Mutating an antibody Fv against a DUF1801 domain-containing protein

The target is a DUF1801 domain-containing protein from an Actinomycetes bacterium.

Target sequence: MTKAEVTAHLKKFDQPQRAALEEVRKTISAALPGCKEVIKYGIPTFMLNGEAVIGLDGFSKHNSVFPYSGSFNSRMKDELATYAKTKGSIHFDRDKPMPKGLLRKIVKERLRQMQEV

Starting Fv, numbered sequentially along its heavy (H:) and light (L:) chains: VH: QVQLVQSGAEVKKPGASVKVSCKASGYVFTDYTIHWVRQAPGQGLEWMGTIKPDDGKTNYAQKFQGRVSMTRDTSTSTVYMELSSLRYEDTAVYYCARTDFVSIGEDDDDDAGGLEYWGQGTLVTVSS VL: QSVLTQPASVSGSPGQSITISCTGTSSDVKYRDYVSWYQQHPGKAPKLMIYEASQRASGVSSRFSGSKSGNTASLTISGLQAEDEADYYCFSRANKSSWVFGGGTKLTVL

Co-folded model of the target and the binder:
């Protein structure tokens, strides 16, 4: 049911943007076995054990991954050096997915951050 | 596992100050705004202000400007609320509460403001 | 400066539906939906029931629903039960730097 809501949300984007978002969605899902996909605050969100791990959404000029932490990006400063960022988001190309290796590192580091608390 | 544990009850005389602590655990302390809310006996909830633990920025309700100070210690994951020049009317239970939404941007505008986690409350009694 | 007005009390019988209003929410488009609802039983901290005007908090019964129209938010409780007897508060973001609680509504289950 919640996967269907995320799929419906992503359908509002035209190709090739939708395909880029769906590819990132697949990569994140594979890196988070047992996660639930929901819409939280209007954003496709991957939940684990009741907590938000990573969000994903599209915009008119870029896409974003949201680590749900304003302190996350500094933990991966070198790996994210070439990506446009805000405090709580990592931007990627509207029409191309973020590299799978980078996505796996982001998910792994986010889980490590959550376990430190 | 998110917990907000507040300091114990206090009895103060009029004119004194009180400093209530709120220790956070189970989440990344600097990522979430903390609100302070009080409730006088038999009365409703009253918003006092906010603190952002990452940079210490505060916003206070106009009623408390000049009497309230909110601070934090990131090394102990603790926020503090200090209320000075206490009056009998300041007798209340004081709560800290955390939002359920981390800001996605740099701006306070992104905070949704749902207060999902609350401390247990701290009774402050102002009595002579 | 915002004042949020709630009825002082409402009552209903078990199984009925009731609605609690909260008038004076922000007219600023940016904060229009930044309304939440809290249930408070005597001696306890408030519990978040609804956020963003209509979203149920985790673990909250589907008997609770939120809506808004113009500057009025509403909390509806269907299938009223004895444990719903409590005080209910709306909470609204008035602008960039301020928030306000409504005066509270005592719900009595007859």
């Amino acid at each position: 049911m919640t996967k269907a809501e995320v799929t419906a949300h992503l359908k509002k984007f035209d190709q090739p943007q939708r395909a880029a978002l769906e590819e990132v969605r697949k990569t994140i899902s594979a890196a988070l076995p047992g996660c639930k996909e929901v819409i939280k605050y209007g954003i496709p969100t991957f939940m684990l054990n009741g907590e938000a791990v990573i969000g994903l959404d599209g915009f008119s000029k870029h896409n974003s991954v949201f680590p749900y932490s304003g302190s996350f990006n500094s933990r991966m400063k070198d790996e994210l050096a070439t990506y446009a960022k805000t405090k709580g988001s990592i931007h990627f190309d509207r029409d191309k997915p973020m590299p799978k290796g980078l996505l796996r590192k982001i998910v792994k580091e986010r889980l490590r951050q959550m376990q430190e608390v | 596992q998110v917990q907000l544990v507040q300091s114990g009850a206090e009895v103060k005389k009029p004119g004194a100050s009180v400093k209530v602590s709120c220790k956070a655990s189970g989440y990344v302390f600097t990522d979430y705004t903390i609100h302070w809310v009080r409730q006088a006996p038999g009365q409703g909830l009253e918003w006092m202000g906010t603190i952002k633990p990452d940079d210490g920025k505060t916003n206070y309700a106009q009623k408390f400007q000049g009497r309230v100070s909110m601070t934090r210690d990131t090394s102990t994951s603790t926020v503090y609320m200090e209320l000075s020049s206490l009056r009998y009317e300041d007798t209340a239970v004081y709560y800290c509460a955390r939002t359920d939404f981390v800001s996605i941007g740099e701006d306070d505008d992104d905070d949704a403001g749902g207060l999902e986690y609350w401390g247990q409350g701290t009774l402050v009694t102002v009595s002579s | 400066q915002s004042v949020l007005t709630q009825p002082a009390s409402v009552s209903g019988s078990p199984g009925q539906s009731i609605t609690i209003s909260c008038t004076g929410t922000s007219s600023d488009v940016k904060y229009r939906d930044y309304v939440s609802w809290y249930q408070q039983h005597p001696g306890k901290a408030p519990k978040l029931m609804i956020y963003e005007a209509s979203q149920r908090a985790s673990g909250v019964s589907s008997r609770f629903s939120g809506s808004k129209s113009g500057n009025t938010a509403s909390l509806t409780i269907s299938g009223l039960q004895a444990e719903d007897e409590a005080d209910y508060y709306c909470f609204s973001r008035a602008n960039k730097s301020s928030w306000v609680f409504g005066g509270g509504t005592k719900l009595t289950v007859l």

All structures and binding effects here are model predictions, and experiments might show otherwise.

For this binder, H:Asp100 to Phe with H:Val102 to Ser is predicted to hinder binding. In the starting CDR-H3, the aspartate hydrogen-bonds to target Tyr41, and the valine rests against target Tyr68 and Ser69. Phenylalanine cannot make that side-chain bond and serine offers less nonpolar surface, but the variant's placement is too uncertain to blame either.

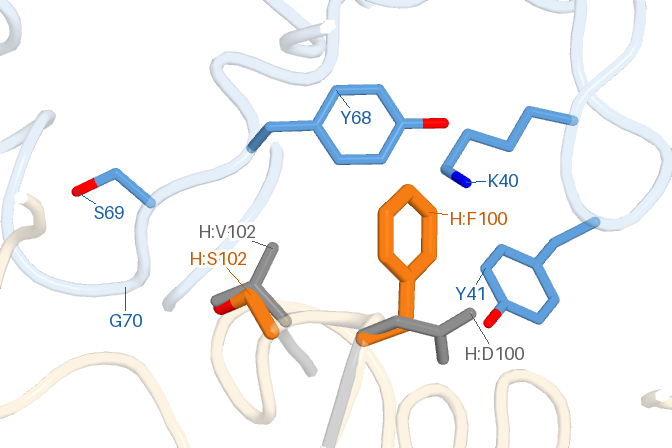
H:Asp100 to Phe and H:Val102 to Ser overlaid near target Tyr41, Tyr68 and Ser69, with old side chains gray, new ones orange and target residues blue. The close-ups each come from a single predicted structure, whose polar contacts are dashed; the text counts only contacts that most of the models share.

For H:Glu106 to Lys with L:Tyr51 to Arg, predicted binding is lower. The glutamate grazes target Lys87, and the framework tyrosine lies against target Tyr41. Charge repulsion or lost aromatic contact could be responsible, though no reliable pose emerges.

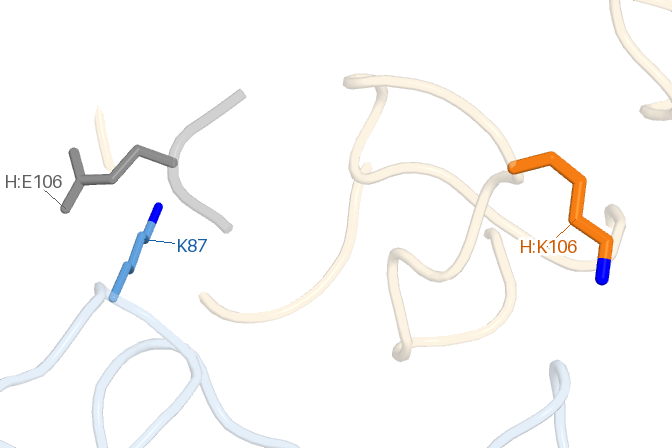
H:Glu106 to Lys overlaid beside target Lys87.

Note on H:Ile104 to Thr: predicted binding goes up sharply. The isoleucine contacts target Ile43 and Phe66. Threonine keeps Phe66 and adds a backbone hydrogen bond to target Thr86. Meanwhile H:Phe101 takes over Ile43, and H:Glu106 gains contact with target Phe59 and a hydrogen bond to target Ser64. The smaller, more polar residue seems to let CDR-H3 seat better, outweighing contacts lost at target Ser69 and Ser71. This variant becomes the working design.

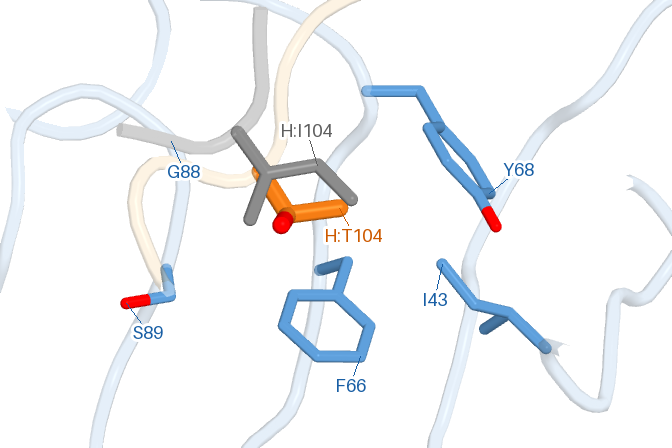
H:Ile104 to Thr among target Ile43, Phe66 and Tyr68.

Computed for H:Asp100 to Gln with H:Ala112 to Met: much weaker binding. Both original CDR-H3 residues touch target Tyr41. The mutations remove a charge and add bulk around that ring, and the model can no longer place the Fv with confidence.

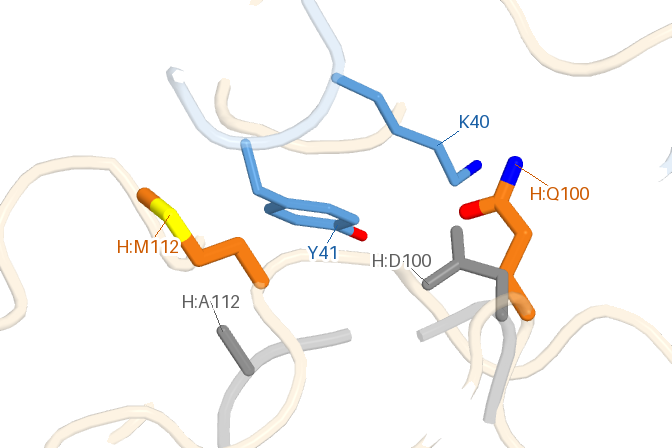
H:Asp100 to Gln and H:Ala112 to Met overlaid near target Lys40 and Tyr41.

For this binder, H:Asp100 to Gln with H:Ala112 to Ile is predicted to hinder binding severely. A branched side chain beside target Tyr41 also leaves the pose unresolved. The shared glutamine casts suspicion on losing the aspartate, although neither pair isolates it.

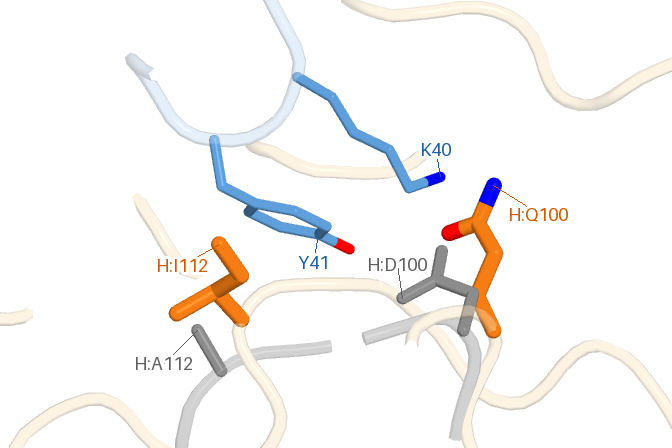
H:Asp100 to Gln and H:Ala112 to Ile overlaid near target Lys40 and Tyr41.

For H:Thr104 to Asp with H:Glu106 to Asp, predicted binding is far lower. In the working design, the threonine lies on target Phe66 while the glutamate hydrogen-bonds to target His62, Ser64, Ser89 and His91. A shorter acid may fall short of these partners, and a charge beside Phe66 may be costly to bury. Without a dependable pose, both remain guesses.

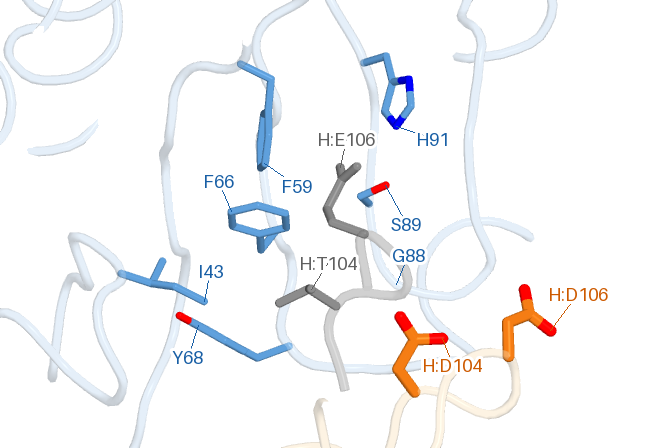
H:Thr104 to Asp and H:Glu106 to Asp overlaid near target Phe59, Phe66, Ser89 and His91.

Note on H:Gly26 to Glu: predicted binding goes down steeply. This CDR-H1 glycine only brushes target Val117, and the variant has no settled pose, so contacts explain little. Glycine allows backbone angles that other residues resist, which the loop may need.

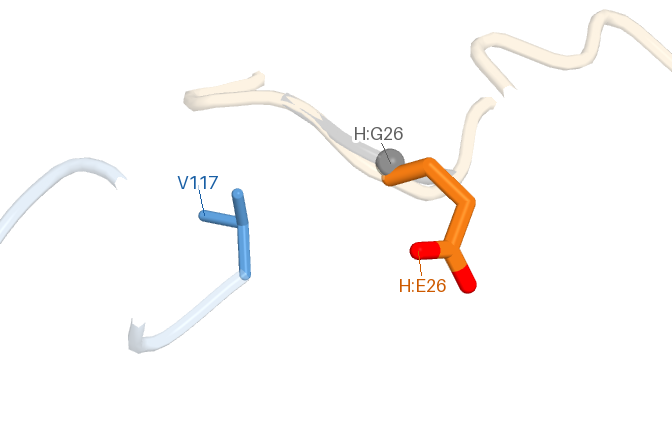
H:Gly26 to Glu overlaid near target Val117.

Computed for H:Gly114 to Ala with L:Arg56 to Ile: tighter binding. The alanine keeps the glycine's backbone hydrogen bond to target Tyr41, while L:56, in CDR-L2, has no lasting target contact either way. Alanine may stiffen CDR-H3, but the contacts do not account for the gain. Both mutations join the working design.

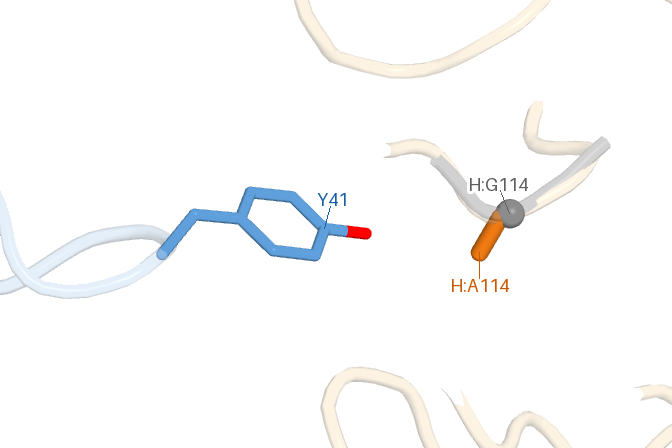
H:Gly114 to Ala beside target Tyr41.

For this binder, H:Asp31 to Tyr with H:Thr104 to Leu is predicted to hinder binding greatly. The CDR-H1 aspartate hydrogen-bonds to target Ser69 and the backbone of target Gly70, an arrangement a bulky ring could disrupt. Leucine returns a larger hydrophobe to the spot by target Phe66 where threonine outperforms isoleucine. Either could matter, and the pose is uncertain.

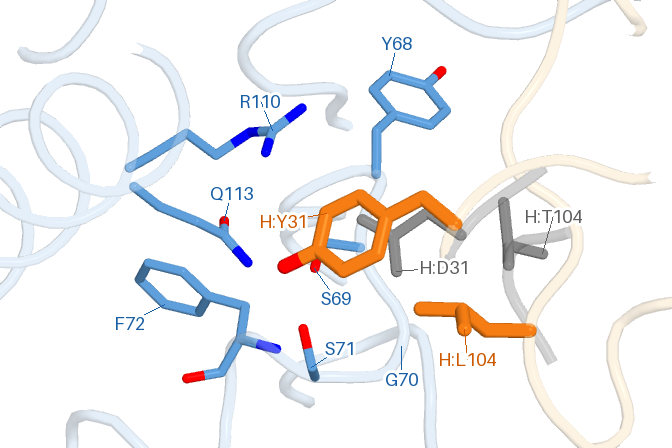
H:Asp31 to Tyr and H:Thr104 to Leu overlaid, with target Tyr68, Ser69 and Gly70.

For H:Val102 to Gly with H:Gly105 to Ala, predicted binding is much lower. Glycine gives up most of the valine's contact with target Tyr68. The alanine gains a backbone hydrogen bond to target Thr86, but H:Thr104 loses its own, and the bonds from H:Glu106 to target His62 and H:Asp31 to target Gly70 disappear. New CDR-H1 contacts, including a salt bridge to target Arg110, apparently cannot compensate.

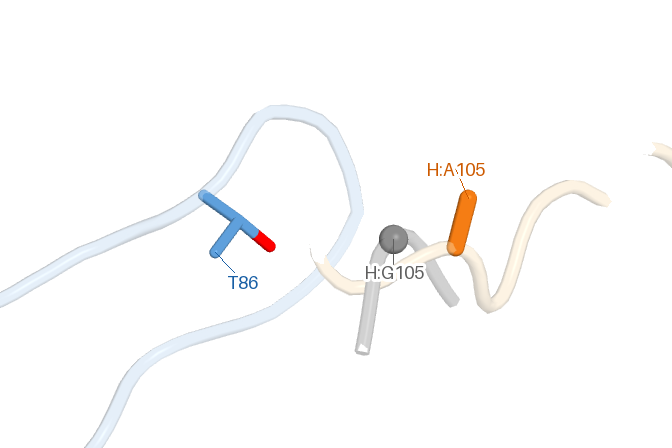
H:Gly105 to Ala beside target Thr86.

Note on H:Gly26 to Gln with H:Asp100 to Gly: predicted binding drops heavily. The aspartate, whose backbone bonds to target Lys40, loses the side chain that holds target Tyr41, and the sensitive CDR-H1 glycine is replaced again. No trustworthy pose results, and the two effects cannot be separated.

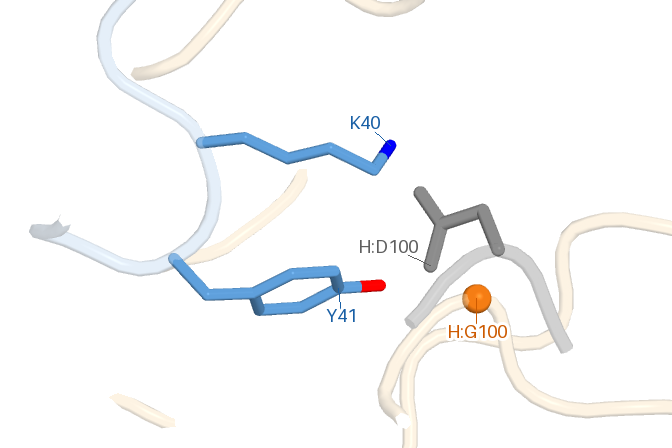
H:Asp100 to Gly near target Lys40 and Tyr41.

Computed for H:Ala112 to Arg with L:Tyr51 to Pro: tighter binding. Arginine keeps the alanine's contact with target Tyr41 and adds a hydrogen bond to its backbone, while proline largely withdraws from that residue. L:Tyr34 also gains a bond to the Tyr41 backbone, and H:Asp100 forms a salt bridge with target Lys40. The smaller proline may make room for this polar network, so the benefit could depend on the pairing. The working design takes both mutations.

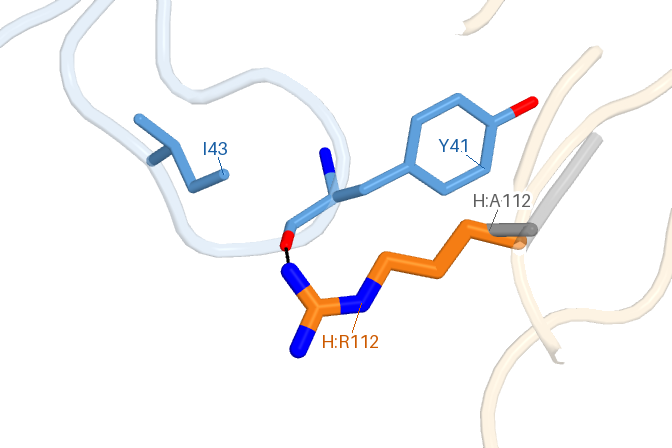
H:Ala112 to Arg near target Tyr41 and Ile43.

For this binder, H:Tyr32 to Asp with L:Ile56 to Lys is predicted to hinder binding. The CDR-H1 tyrosine skims target Glu51, whereas the aspartate makes no stable contact, perhaps because the acids repel. L:56 stays out of contact. Elsewhere, H:Tyr117 loses its hydrogen bond to Glu51, and H:Val28 leaves target Gln113.

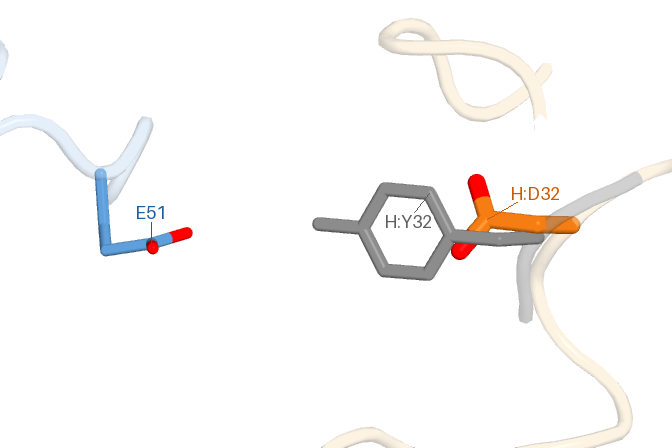
H:Tyr32 to Asp near target Glu51.

For H:Tyr27 to Arg with H:Asp54 to Glu, predicted binding is lower. Where the tyrosine just reaches target Val117, arginine contacts target Glu116 and bonds to the backbone of target Met114. In CDR-H2, glutamate preserves the salt bridge to target Lys87. However, the H:Val28 and H:Tyr117 contacts again vanish, suggesting that local gains can unsettle their surroundings.

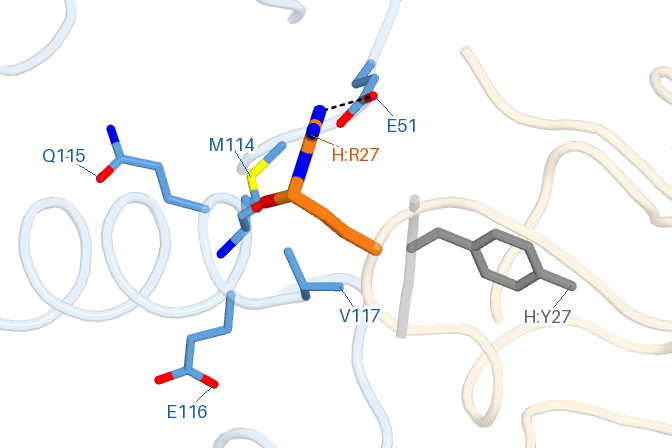
H:Tyr27 to Arg near target Met114, Glu116 and Val117.

Note on H:Glu106 to Val with H:Arg112 to Asn: predicted binding goes down. Valine still touches target Phe59 and Phe66 but cannot hydrogen-bond to the histidines and serines. Asparagine stays against target Tyr41 without bonding to its backbone, and H:Thr104 loses its bond to target Thr86. Nonpolar contact alone seems a poor substitute for these bonds.

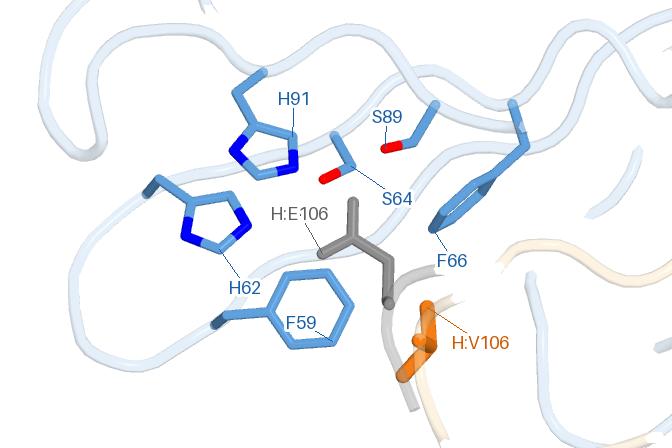
H:Glu106 to Val among target Phe59, His62, Ser64, Phe66, Ser89 and His91.

Computed for H:Ile34 to Arg with H:Val102 to Ile: weaker binding. Isoleucine keeps target Tyr68 but drops target Ser69, and the H:Val28 and H:Tyr117 contacts are lost too. Neither residue at H:34 holds the target, but this position usually faces the antibody core, where arginine could disturb CDR-H1.

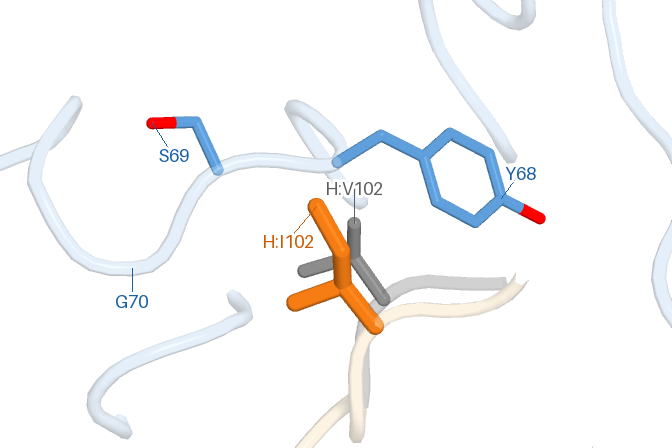
H:Val102 to Ile beside target Tyr68 and Ser69.

For this binder, H:Gly105 to Asp is predicted to be roughly binding-neutral. The glycine grazes target Thr86, and the aspartate also brushes target Lys87 and Gly88 without forming a salt bridge. H:Val28 again leaves target Gln113, so that loss alone probably does not explain the earlier declines. The working design is unchanged.

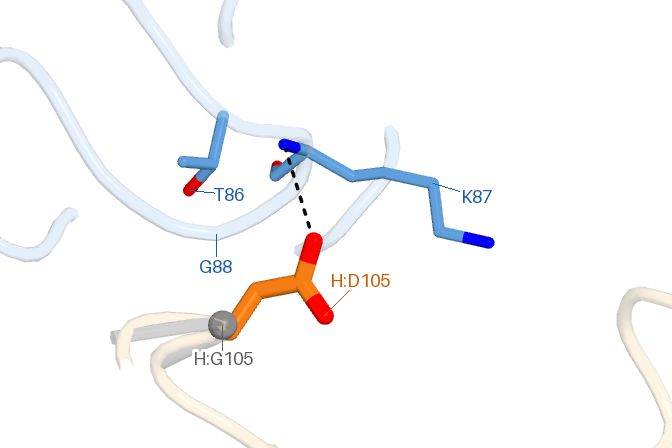
H:Gly105 to Asp near target Thr86, Lys87 and Gly88.

The best design carries H:Ile104 to Thr, H:Ala112 to Arg, H:Gly114 to Ala, L:Tyr51 to Pro and L:Arg56 to Ile. It has a confidently modelled interface and is predicted to bind far better than the start.

Final sequence: VH: QVQLVQSGAEVKKPGASVKVSCKASGYVFTDYTIHWVRQAPGQGLEWMGTIKPDDGKTNYAQKFQGRVSMTRDTSTSTVYMELSSLRYEDTAVYYCARTDFVSTGEDDDDDRGALEYWGQGTLVTVSS VL: QSVLTQPASVSGSPGQSITISCTGTSSDVKYRDYVSWYQQHPGKAPKLMIPEASQIASGVSSRFSGSKSGNTASLTISGLQAEDEADYYCFSRANKSSWVFGGGTKLTVL

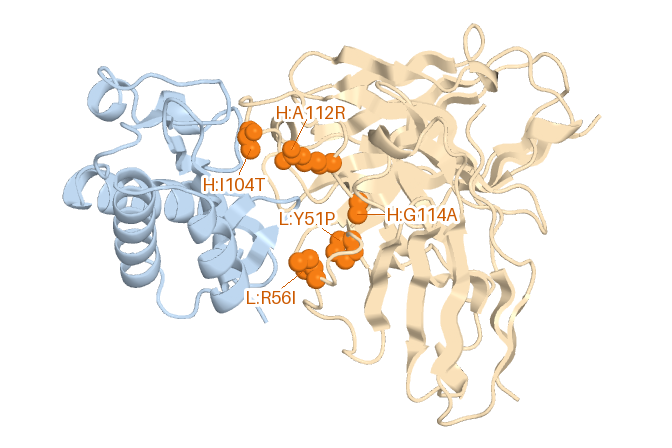
The final complex, with the target pale blue, the binder pale orange and mutated side chains as orange spheres.

The predictions favor an interface led by CDR-H3. Around target Lys40 and Tyr41, they favor an acid at H:100, an aromatic at H:101 and a long hydrogen-bond donor at H:112 paired with proline at L:51, supported by H:Ala114, L:Tyr34 and L:Glu52. Near target Phe66, small, polar threonine at H:104 is the one isolated gain. Glutamate at H:106 suits the neighboring histidines and serines, and valine at H:102 fits target Tyr68. H:Asp31, H:Asp54 and H:Tyr117 supply polar contacts to target Ser69, Lys87 and Glu51, respectively.

The predictions argue against replacing H:Gly26 and, less firmly because the mutations come in pairs, against removing the acid at H:100, shortening H:Glu106, resizing H:Val102 or putting a large hydrophobe or a charge at H:104.